The target is an S-protein homolog from Lupinus.

Target sequence: MTVLVNKTVLSWFMLVTIFVTMQMMDDVESGILPRANIGITNKLQNLDLVFHCKDKVRDDGFRALSPNQRYKFGFTLDILLNHTLWYCRFGWLDEIHYFDIYSQQRDRCKTCEWFIHPNGPCRFVTETETDICYTWNDKGPPLTLKPLHSLGRN

Starting binder sequence: QKRKYLEKMKKIIKKIKELEKSGSKKSYEEYKRLQDILKKIEYYLDNGGDENIDFEELEKELKK

Predicted structure:
Amino acid sequence: MTVLVNKTVLSWFMLVTIFVTMQMMDDVESGILPRANIGITNKLQNLDLVFHCKDKVRDDGFRALSPNQRYKFGFTLDILLNHTLWYCRFGWLDEIHYFDIYSQQRDRCKTCEWFIHPNGPCRFVTETETDICYTWNDKGPPLTLKPLHSLGRN
Amino acid sequence: QKRKYLEKMKKIIKKIKELEKSGSKKSYEEYKRLQDILKKIEYYLDNGGDENIDFEELEKELKK
């Protein structure tokens, strides 16, 4: 009986199986962290919306929406400090407006649905099926995210 | 001036959408260039031209 030959083949099979299992586990691990999504819908009457959203280290890039079009993006949440903050710059015609589109201290939605009106953004509250509307933050983005030369130059 | 630059930004973003569908290496280089132009326009609009930002250079980049 050649038990040693069977052990060698079994050992190789076990190594291959472990390797394949480890590959699958890597894909699953990336999805463990809590996430949020922002939905943005253009509710300007017959006007295109241009916007740019970013947080401290992430930048979603420049986007444009035709009337009634929706855009969605997602991100992982900071579970250690609860400091996730996304801010957006919105523009149409000759108007430019700023708004903190996600604040981990203010928002608890998994997908926060925002509707952009001329006077401000409104968020849909699923539990009450109503909107909460906000005014624009015309002070601009946080100072810590601006270049230093824009703060002290002539 | 804001309206002029917001309209240009919208046109550039439309081009970016078409480049994202392509996925080619040349398209990625053009995507990066267009994103850089958008960042320059945004910086100018946010700072109201608080110094001699090279407005003529920006206009040349927009025409390419």

All structures and binding effects described here are predictions, made by evaluating computer-modelled interfaces with no experimental measurement.

## Design 1: Y43W and L45K

In the binder's second helix, Tyr43 has no lasting hold on the target, while Leu45 rests against target Arg89 and Ile96. Are Y43W and L45K together harmful or helpful?

Harmful, by prediction, so the starting design remains the running best. The variant cannot be placed reliably. A lysine beside Arg89 may trade nonpolar contact for repulsion, though the tryptophan could also be responsible.

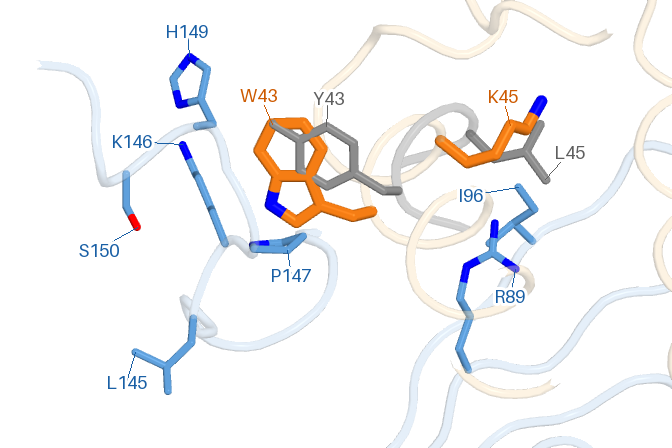
Y43W and L45K near target Arg89 and Ile96, with old side chains in gray, new ones in orange and target residues in blue. Here and below, any dashes link polar atoms that lie close in one sampled model; some don't hold up in repeat predictions, and the text doesn't count them.

## Design 2: R3W and I13Y

In the binder's first helix, Arg3 lies against target Leu93 and Asp94, and Ile13 against Val50, Phe62, Arg63 and Ala64. Should I prioritize R3W with I13Y?

No, predicted binding falls. No dependable bound arrangement emerges. Tyrosine may be too bulky for Ile13's well-surrounded site, but its effect cannot be separated from the tryptophan's.

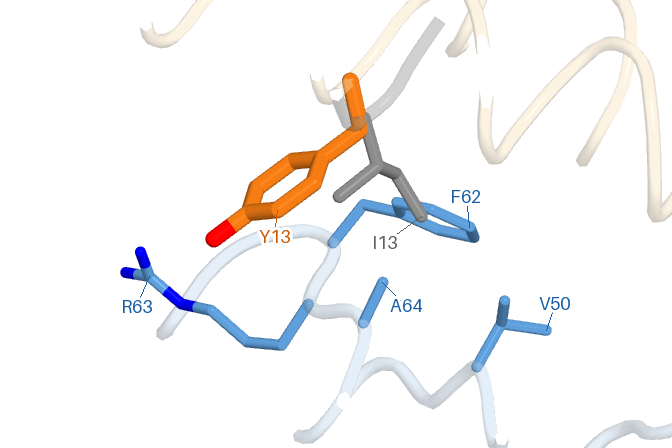
I13Y with target Val50, Phe62, Arg63 and Ala64.

## Design 3: K14R and Y28L

Neither Lys14, in the binder's first helix, nor Tyr28, in its second, consistently touches the target. How does predicted affinity change with K14R and Y28L?

It rises, and this becomes the running best. Arg14 forms a salt bridge with target Asp48, while Leu28 stays off the interface. Binder Lys17 loses a hydrogen bond to the target's Ala64 backbone, and binder Glu20 a salt bridge with target Arg63. Arginine's broad charged tip plausibly suits Asp48, although neither substitution is tried alone.

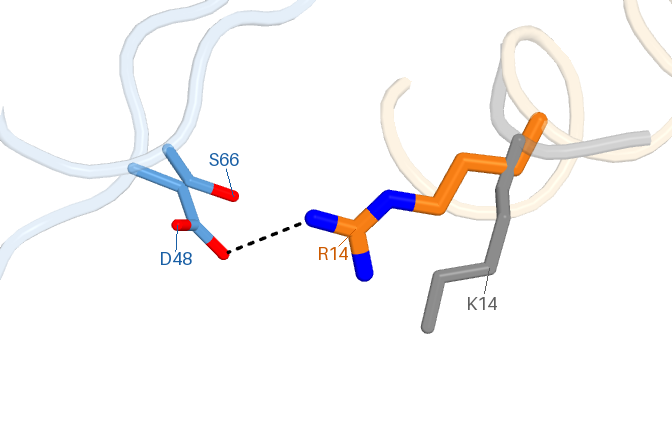
K14R with target Asp48 and Ser66.

## Design 4: E42R

Glu42, in the binder's second helix, hydrogen-bonds to target His52 and lies against Phe62 and Arg89. If I introduce E42R, what happens to binding?

It is predicted to decrease sharply, and the binder's placement becomes uncertain. The likely cause is a long, positive side chain where an acid sat next to the target's positive Arg89.

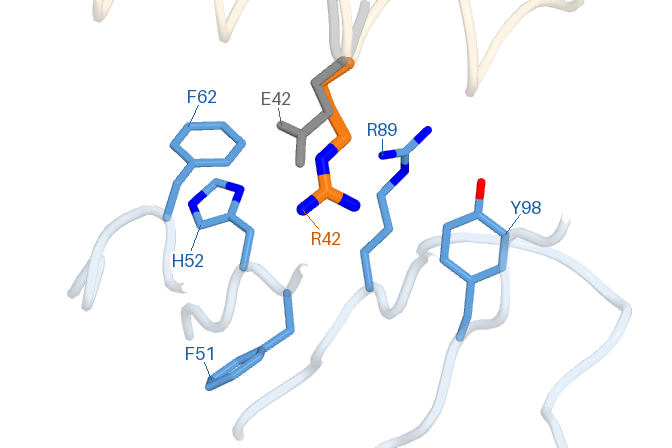
E42R laid onto the earlier design's pose, with target His52, Phe62 and Arg89.

## Design 5: E42H and D46S

Binder Glu42 bonds to target His52. One helical turn along, Asp46 makes a salt bridge with target Arg89 and a hydrogen bond to Tyr98. Do E42H and D46S give a stronger binder, a weaker one or no change?

A much weaker binder is predicted, with no trustworthy model of the complex. Removing both acids probably leaves Arg89 without a charged partner, though their separate shares are unknown.

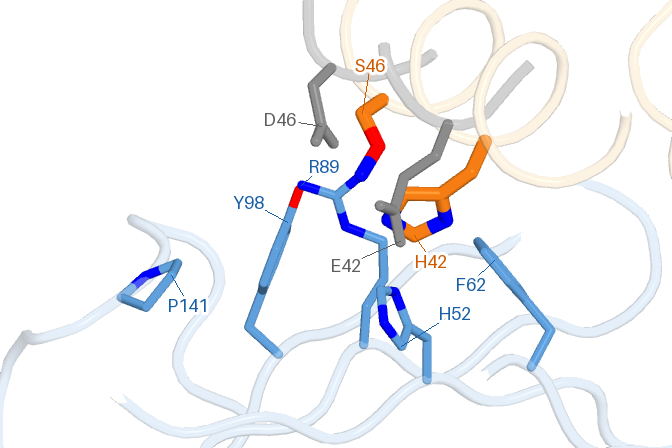
E42H and D46S with target His52, Phe62, Arg89 and Tyr98.

## Design 6: R14M and E42Q

Binder Arg14 pairs with target Asp48, and binder Glu42 meets His52, Phe62 and Arg89. Do R14M and E42Q hurt or help?

They hurt predicted binding. Met14 loses the salt bridge and only grazes target Ala64, while Gln42 keeps the His52 hydrogen bond and still meets Phe62 and Arg89. Elsewhere, binder Glu20 and Lys39 form salt bridges with target Arg63 and Asp59, and binder Gln35 bonds to the Phe62 backbone. These gains apparently fail to offset neutralizing two well-placed charges.

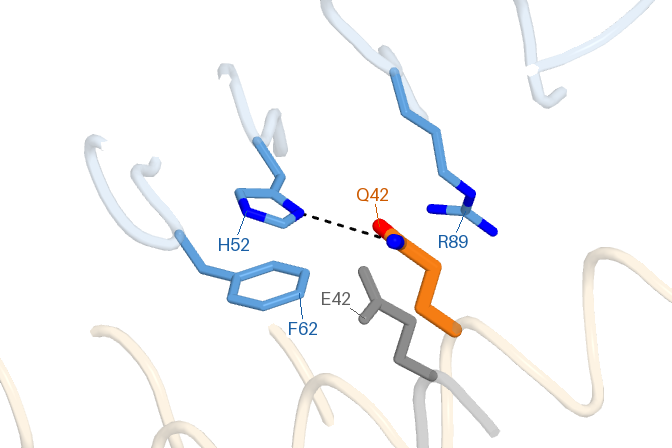
E42Q with target His52, Phe62 and Arg89.

## Design 7: Y43D and N47S

Tyr43 and Asn47, late in the binder's second helix, make no regular contact with the target. Is a binder with Y43D and N47S worth prioritizing?

No, its expected binding is lower. Neither new residue engages the target, so the contacts do not explain the loss. Aspartate and serine are both modest helix formers, which might matter.

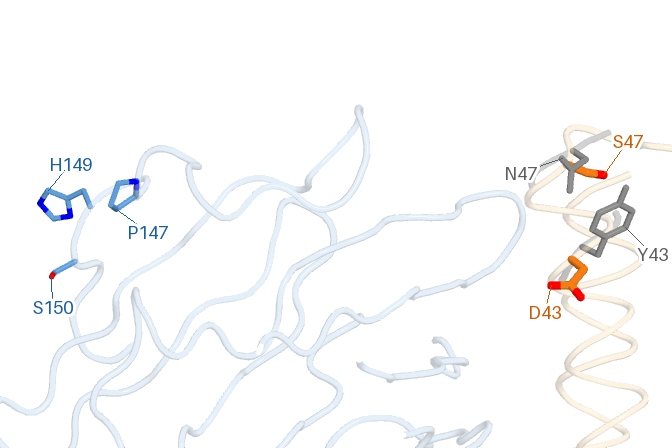
Y43D and N47S with target Pro147, His149 and Ser150.

## Design 8: R14K and E42K

Binder Arg14 bridges to target Asp48, while binder Glu42 bonds to His52 beside Arg89. What do R14K and E42K do to predicted affinity?

It falls steeply, and the binder finds no convincing position. Lys14 merely restores the starting residue, whereas Lys42 repeats the charge reversal of E42R, making repulsion from Arg89 the likelier cause.

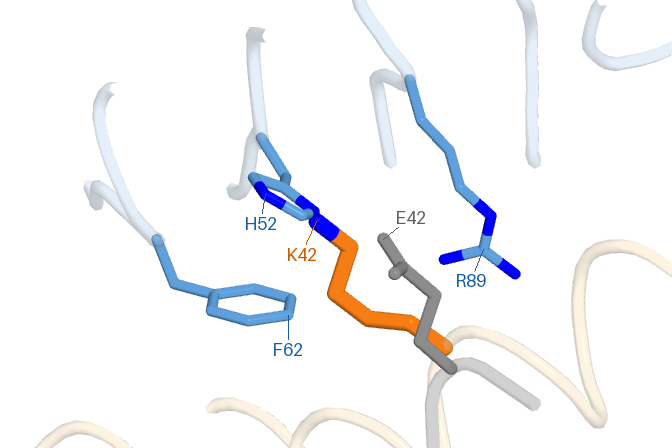
E42K laid onto the earlier design's pose, with target His52, Phe62 and Arg89.

## Design 9: K10L

Lys10, in the binder's first helix, lies against target Asp48 and forms a salt bridge with it. I'm planning K10L, so what happens to binding?

Predicted binding increases, and this is the new running best. Leu10 gives up the salt bridge but touches both Asp48 and Val50, and binder Leu6 gains contact with target Ile96. Leucine probably covers the nonpolar Val50 better, and binder Arg14 is still available to pair with Asp48.

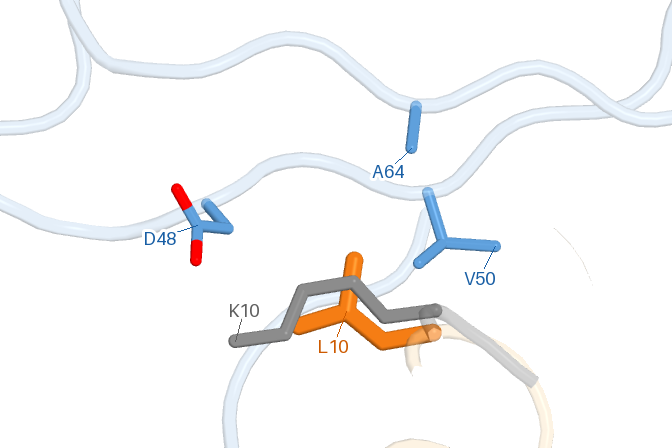
K10L with target Asp48, Val50 and Ala64.

## Design 10: Q1S, S24D, K25P and E59K

Binder Gln1 and Ser24 sit in loops, Lys25 opens the second helix and Glu59 lies in the third, none in sustained contact with the target. With Q1S, S24D, K25P and E59K, is the binder stronger, weaker or unchanged?

Stronger, the prediction says, and all four are carried forward. The new residues also stay clear of the target, although binder Met9 now reaches target Val50. Aspartate followed by proline often stabilizes the start of a helix, so the benefit may be indirect, but no single substitution can be credited.

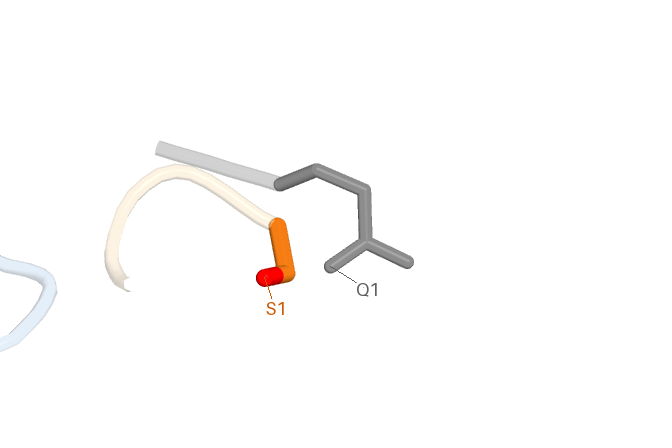
Q1S, with no target residue close enough to be drawn.

## Design 11: I13K and L45I

Binder Ile13 nestles among target Val50, Phe62, Arg63 and Ala64, and binder Leu45 touches Ile96. Are I13K and L45I helpful or harmful?

Very harmful in the modelling, which yields no reliable complex. Lysine would bring a charge into a largely nonpolar site next to Arg63, and isoleucine's branching near the backbone may also fit poorly at position 45.

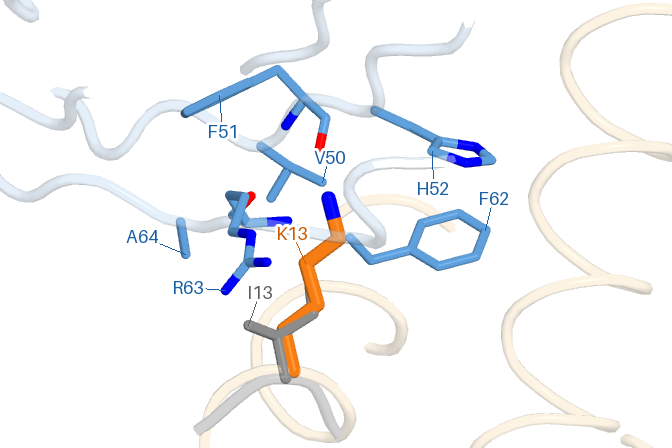
I13K laid onto the earlier design's pose, with target Val50, Phe62, Arg63 and Ala64.

## Design 12: K2R and L38F

Lys2, in the binder's first helix, touches target Asp94 and Ile96, and Leu38, in its second, leans on Phe62. Should K2R with L38F be a priority?

No, computed binding drops heavily. Arg2 keeps only Ile96, and binder Leu45 loses its contact with that residue. Phe38 still meets target Phe62, while binder Gln35 newly touches Gly61 and Phe62 and bonds to the latter's backbone. The larger side chains may shift the binder, but the contacts hardly explain so large a loss.

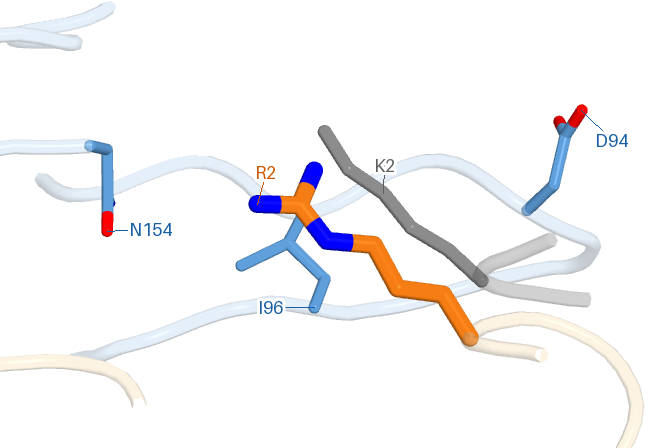
K2R with target Asp94, Ile96 and Asn154.

## Design 13: L38V and E42Y

Binder Leu38 and Glu42 both touch target Phe62, and Glu42 also meets His52 and Arg89. How does predicted affinity respond to L38V and E42Y?

It falls a long way, and the bound geometry is left in doubt. Valine may be too short to reach Phe62, while tyrosine replaces the acid near Arg89 with a bulky ring. Either could be at fault.

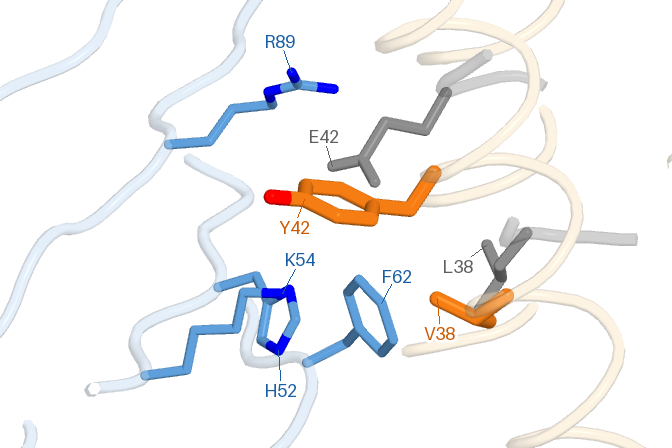
E42Y and L38V with target His52, Lys54, Phe62 and Arg89.

## Design 14: M9S, E42D, L45E and D46Y

Binder Met9 covers target Val50 and Phe62. In the binder's second helix, Glu42 bonds to target His52, Leu45 touches Ile96, and Asp46 holds Arg89 and Tyr98. What happens if I introduce M9S, E42D, L45E and D46Y?

Binding is expected to decrease greatly, and no credible placement is found. Two nonpolar side chains and the Asp46 salt bridge go at once, which could account for the loss. This says little about any one substitution.

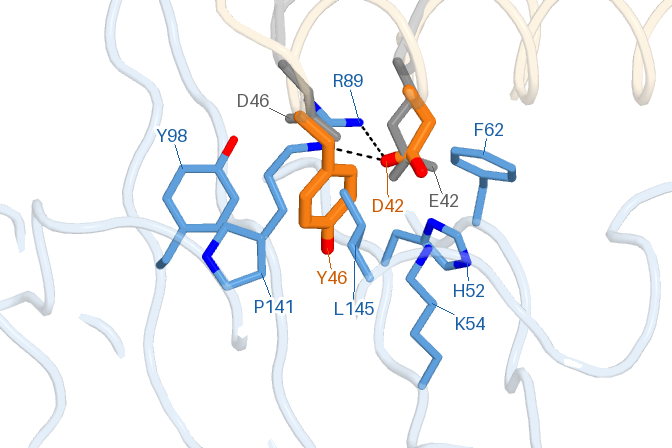
D46Y and E42D with target His52, Phe62, Arg89 and Tyr98.

## Design 15: L6F, I13P, L38F and K39R

In the binder's first helix, Leu6 touches target Gly91 and Trp92, and Ile13 sits among Val50, Phe62, Arg63 and Ala64. In its second, Leu38 meets Phe62 and Lys39 just brushes it. Do L6F, I13P, L38F and K39R make it stronger, weaker or no different?

Weaker by prediction, and the binder docks differently. Phe6 leaves the interface, Pro13 meets target Asp48 and Val50, Phe38 keeps Phe62, and Arg39 forms a salt bridge with Asp59. Proline may distort the first helix, though any of the four could contribute.

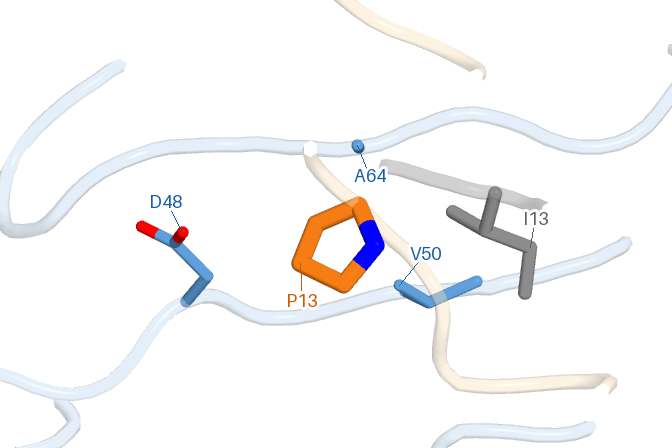
I13P with target Asp48, Val50 and Ala64, the old binder laid onto the new pose.

## Design 16: R3M and D36S

Binder Arg3 lies along target Leu93 and Asp94, while Asp36, in the binder's second helix, has no stable target partner. Are R3M and D36S harmful or helpful?

Neither, according to the prediction, so the running best stands. Met3 keeps both contacts and its backbone hydrogen-bonds to Asp94, while Ser36 stays off the target. Position 3 seems not to need its charge, perhaps because a flexible chain provides the contact.

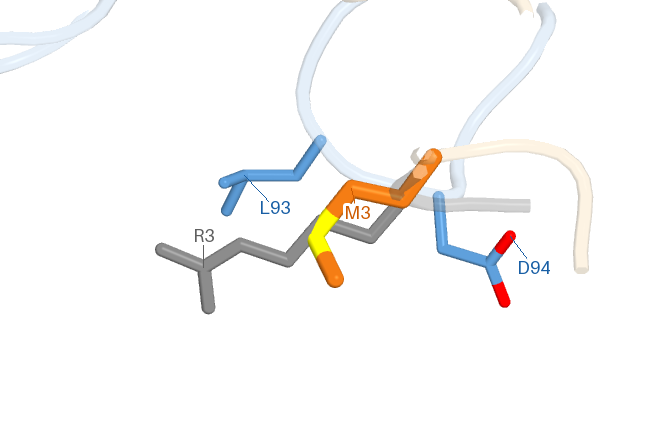
R3M with target Leu93 and Asp94.

## Design 17: I13M

Binder Ile13 fills the space beside target Val50, Phe62, Arg63 and Ala64. Should I put I13M high on my list?

No, predicted binding falls sharply. Met13 touches the same four residues, and only binder Met9's contact with Val50 disappears, so the contacts explain little. The site may prefer isoleucine's compact, branched shape, consistent with the losses in designs carrying tyrosine, lysine or proline here.

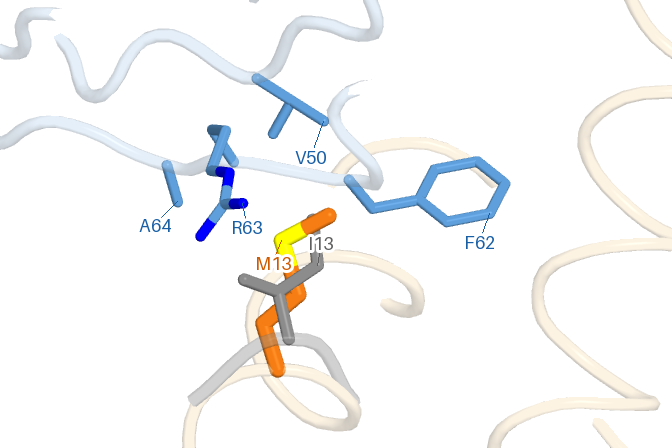
I13M with target Val50, Phe62, Arg63 and Ala64.

## Design 18: L6V, L10S, L38R and L45A

Binder Leu6 meets target Gly91 and Trp92, Leu10 meets Asp48 and Val50, Leu38 meets Phe62, and Leu45 meets Ile96. Where does predicted affinity go with L6V, L10S, L38R and L45A?

Far down, and the complex cannot be modelled with any certainty. Shrinking three leucines and putting a charge in place of the fourth probably strips nonpolar contact from both helices.

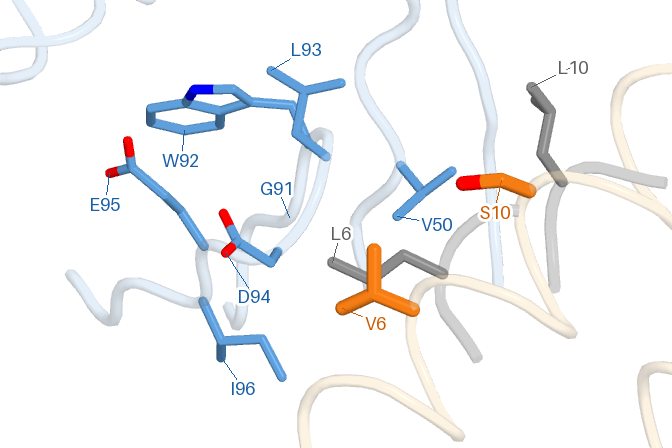
L6V and L10S with target Val50, Gly91, Trp92 and Ile96.

## Design 19: E29K and E42D

In the binder's second helix, Glu29 does not engage the target, while Glu42 bonds to target His52 and touches Phe62 and Arg89. If I make E29K and E42D, what becomes of binding?

It is predicted to increase, and both substitutions are kept. Asp42 retains the His52 bond and Phe62 contact, adding a salt bridge and a backbone hydrogen bond with Arg89. Lys29 stays off the target, and binder Ile13 and Leu45 lose contact with Val50 and Ile96, respectively. The shorter acid seems better placed for Arg89, suggesting that its companions caused the loss in design 14, although E29K may share the credit here.

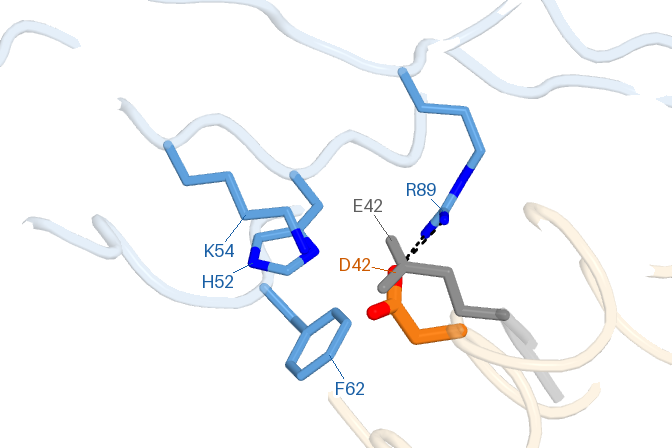
E42D with target His52, Lys54, Phe62 and Arg89.

## What does this target want from a binder?

Design 19 is the best overall, with a confidently modelled interface and far better predicted binding than the start. It carries Q1S, K10L, K14R, S24D, K25P, Y28L, E29K, E42D and E59K.

Final binder sequence: SKRKYLEKMLKIIRKIKELEKSGDPKSLKEYKRLQDILKKIDYYLDNGGDENIDFEELKKELKK

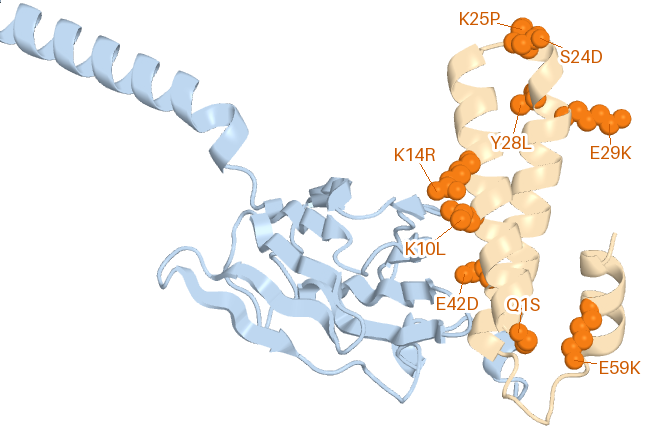
The final complex, with the target pale blue, the binder pale orange and side chains that differ from the start as orange spheres.

The predictions favor nonpolar side chains over the target's strands: binder Met9 and Leu10 on Val50, Met9, Ile13 and Leu38 on Phe62, Leu6 by Gly91, Trp92 and Ile96, and Leu45 against Arg89. Single substitutions support leucine over lysine at position 10 and isoleucine over methionine at 13.

They also favor matched charges, with binder Arg14 facing target Asp48, Asp42 joining His52 and Arg89, and Asp46 joining Arg89 and Tyr98. The binder's first three residues hold the target loop around Asp94, where position 3 accepts arginine or methionine.

On these predictions, avoid positive or bulky residues at position 42, replacing Ile13, and removing several nonpolar contacts together. Extra salt bridges alone do not ensure better predicted binding.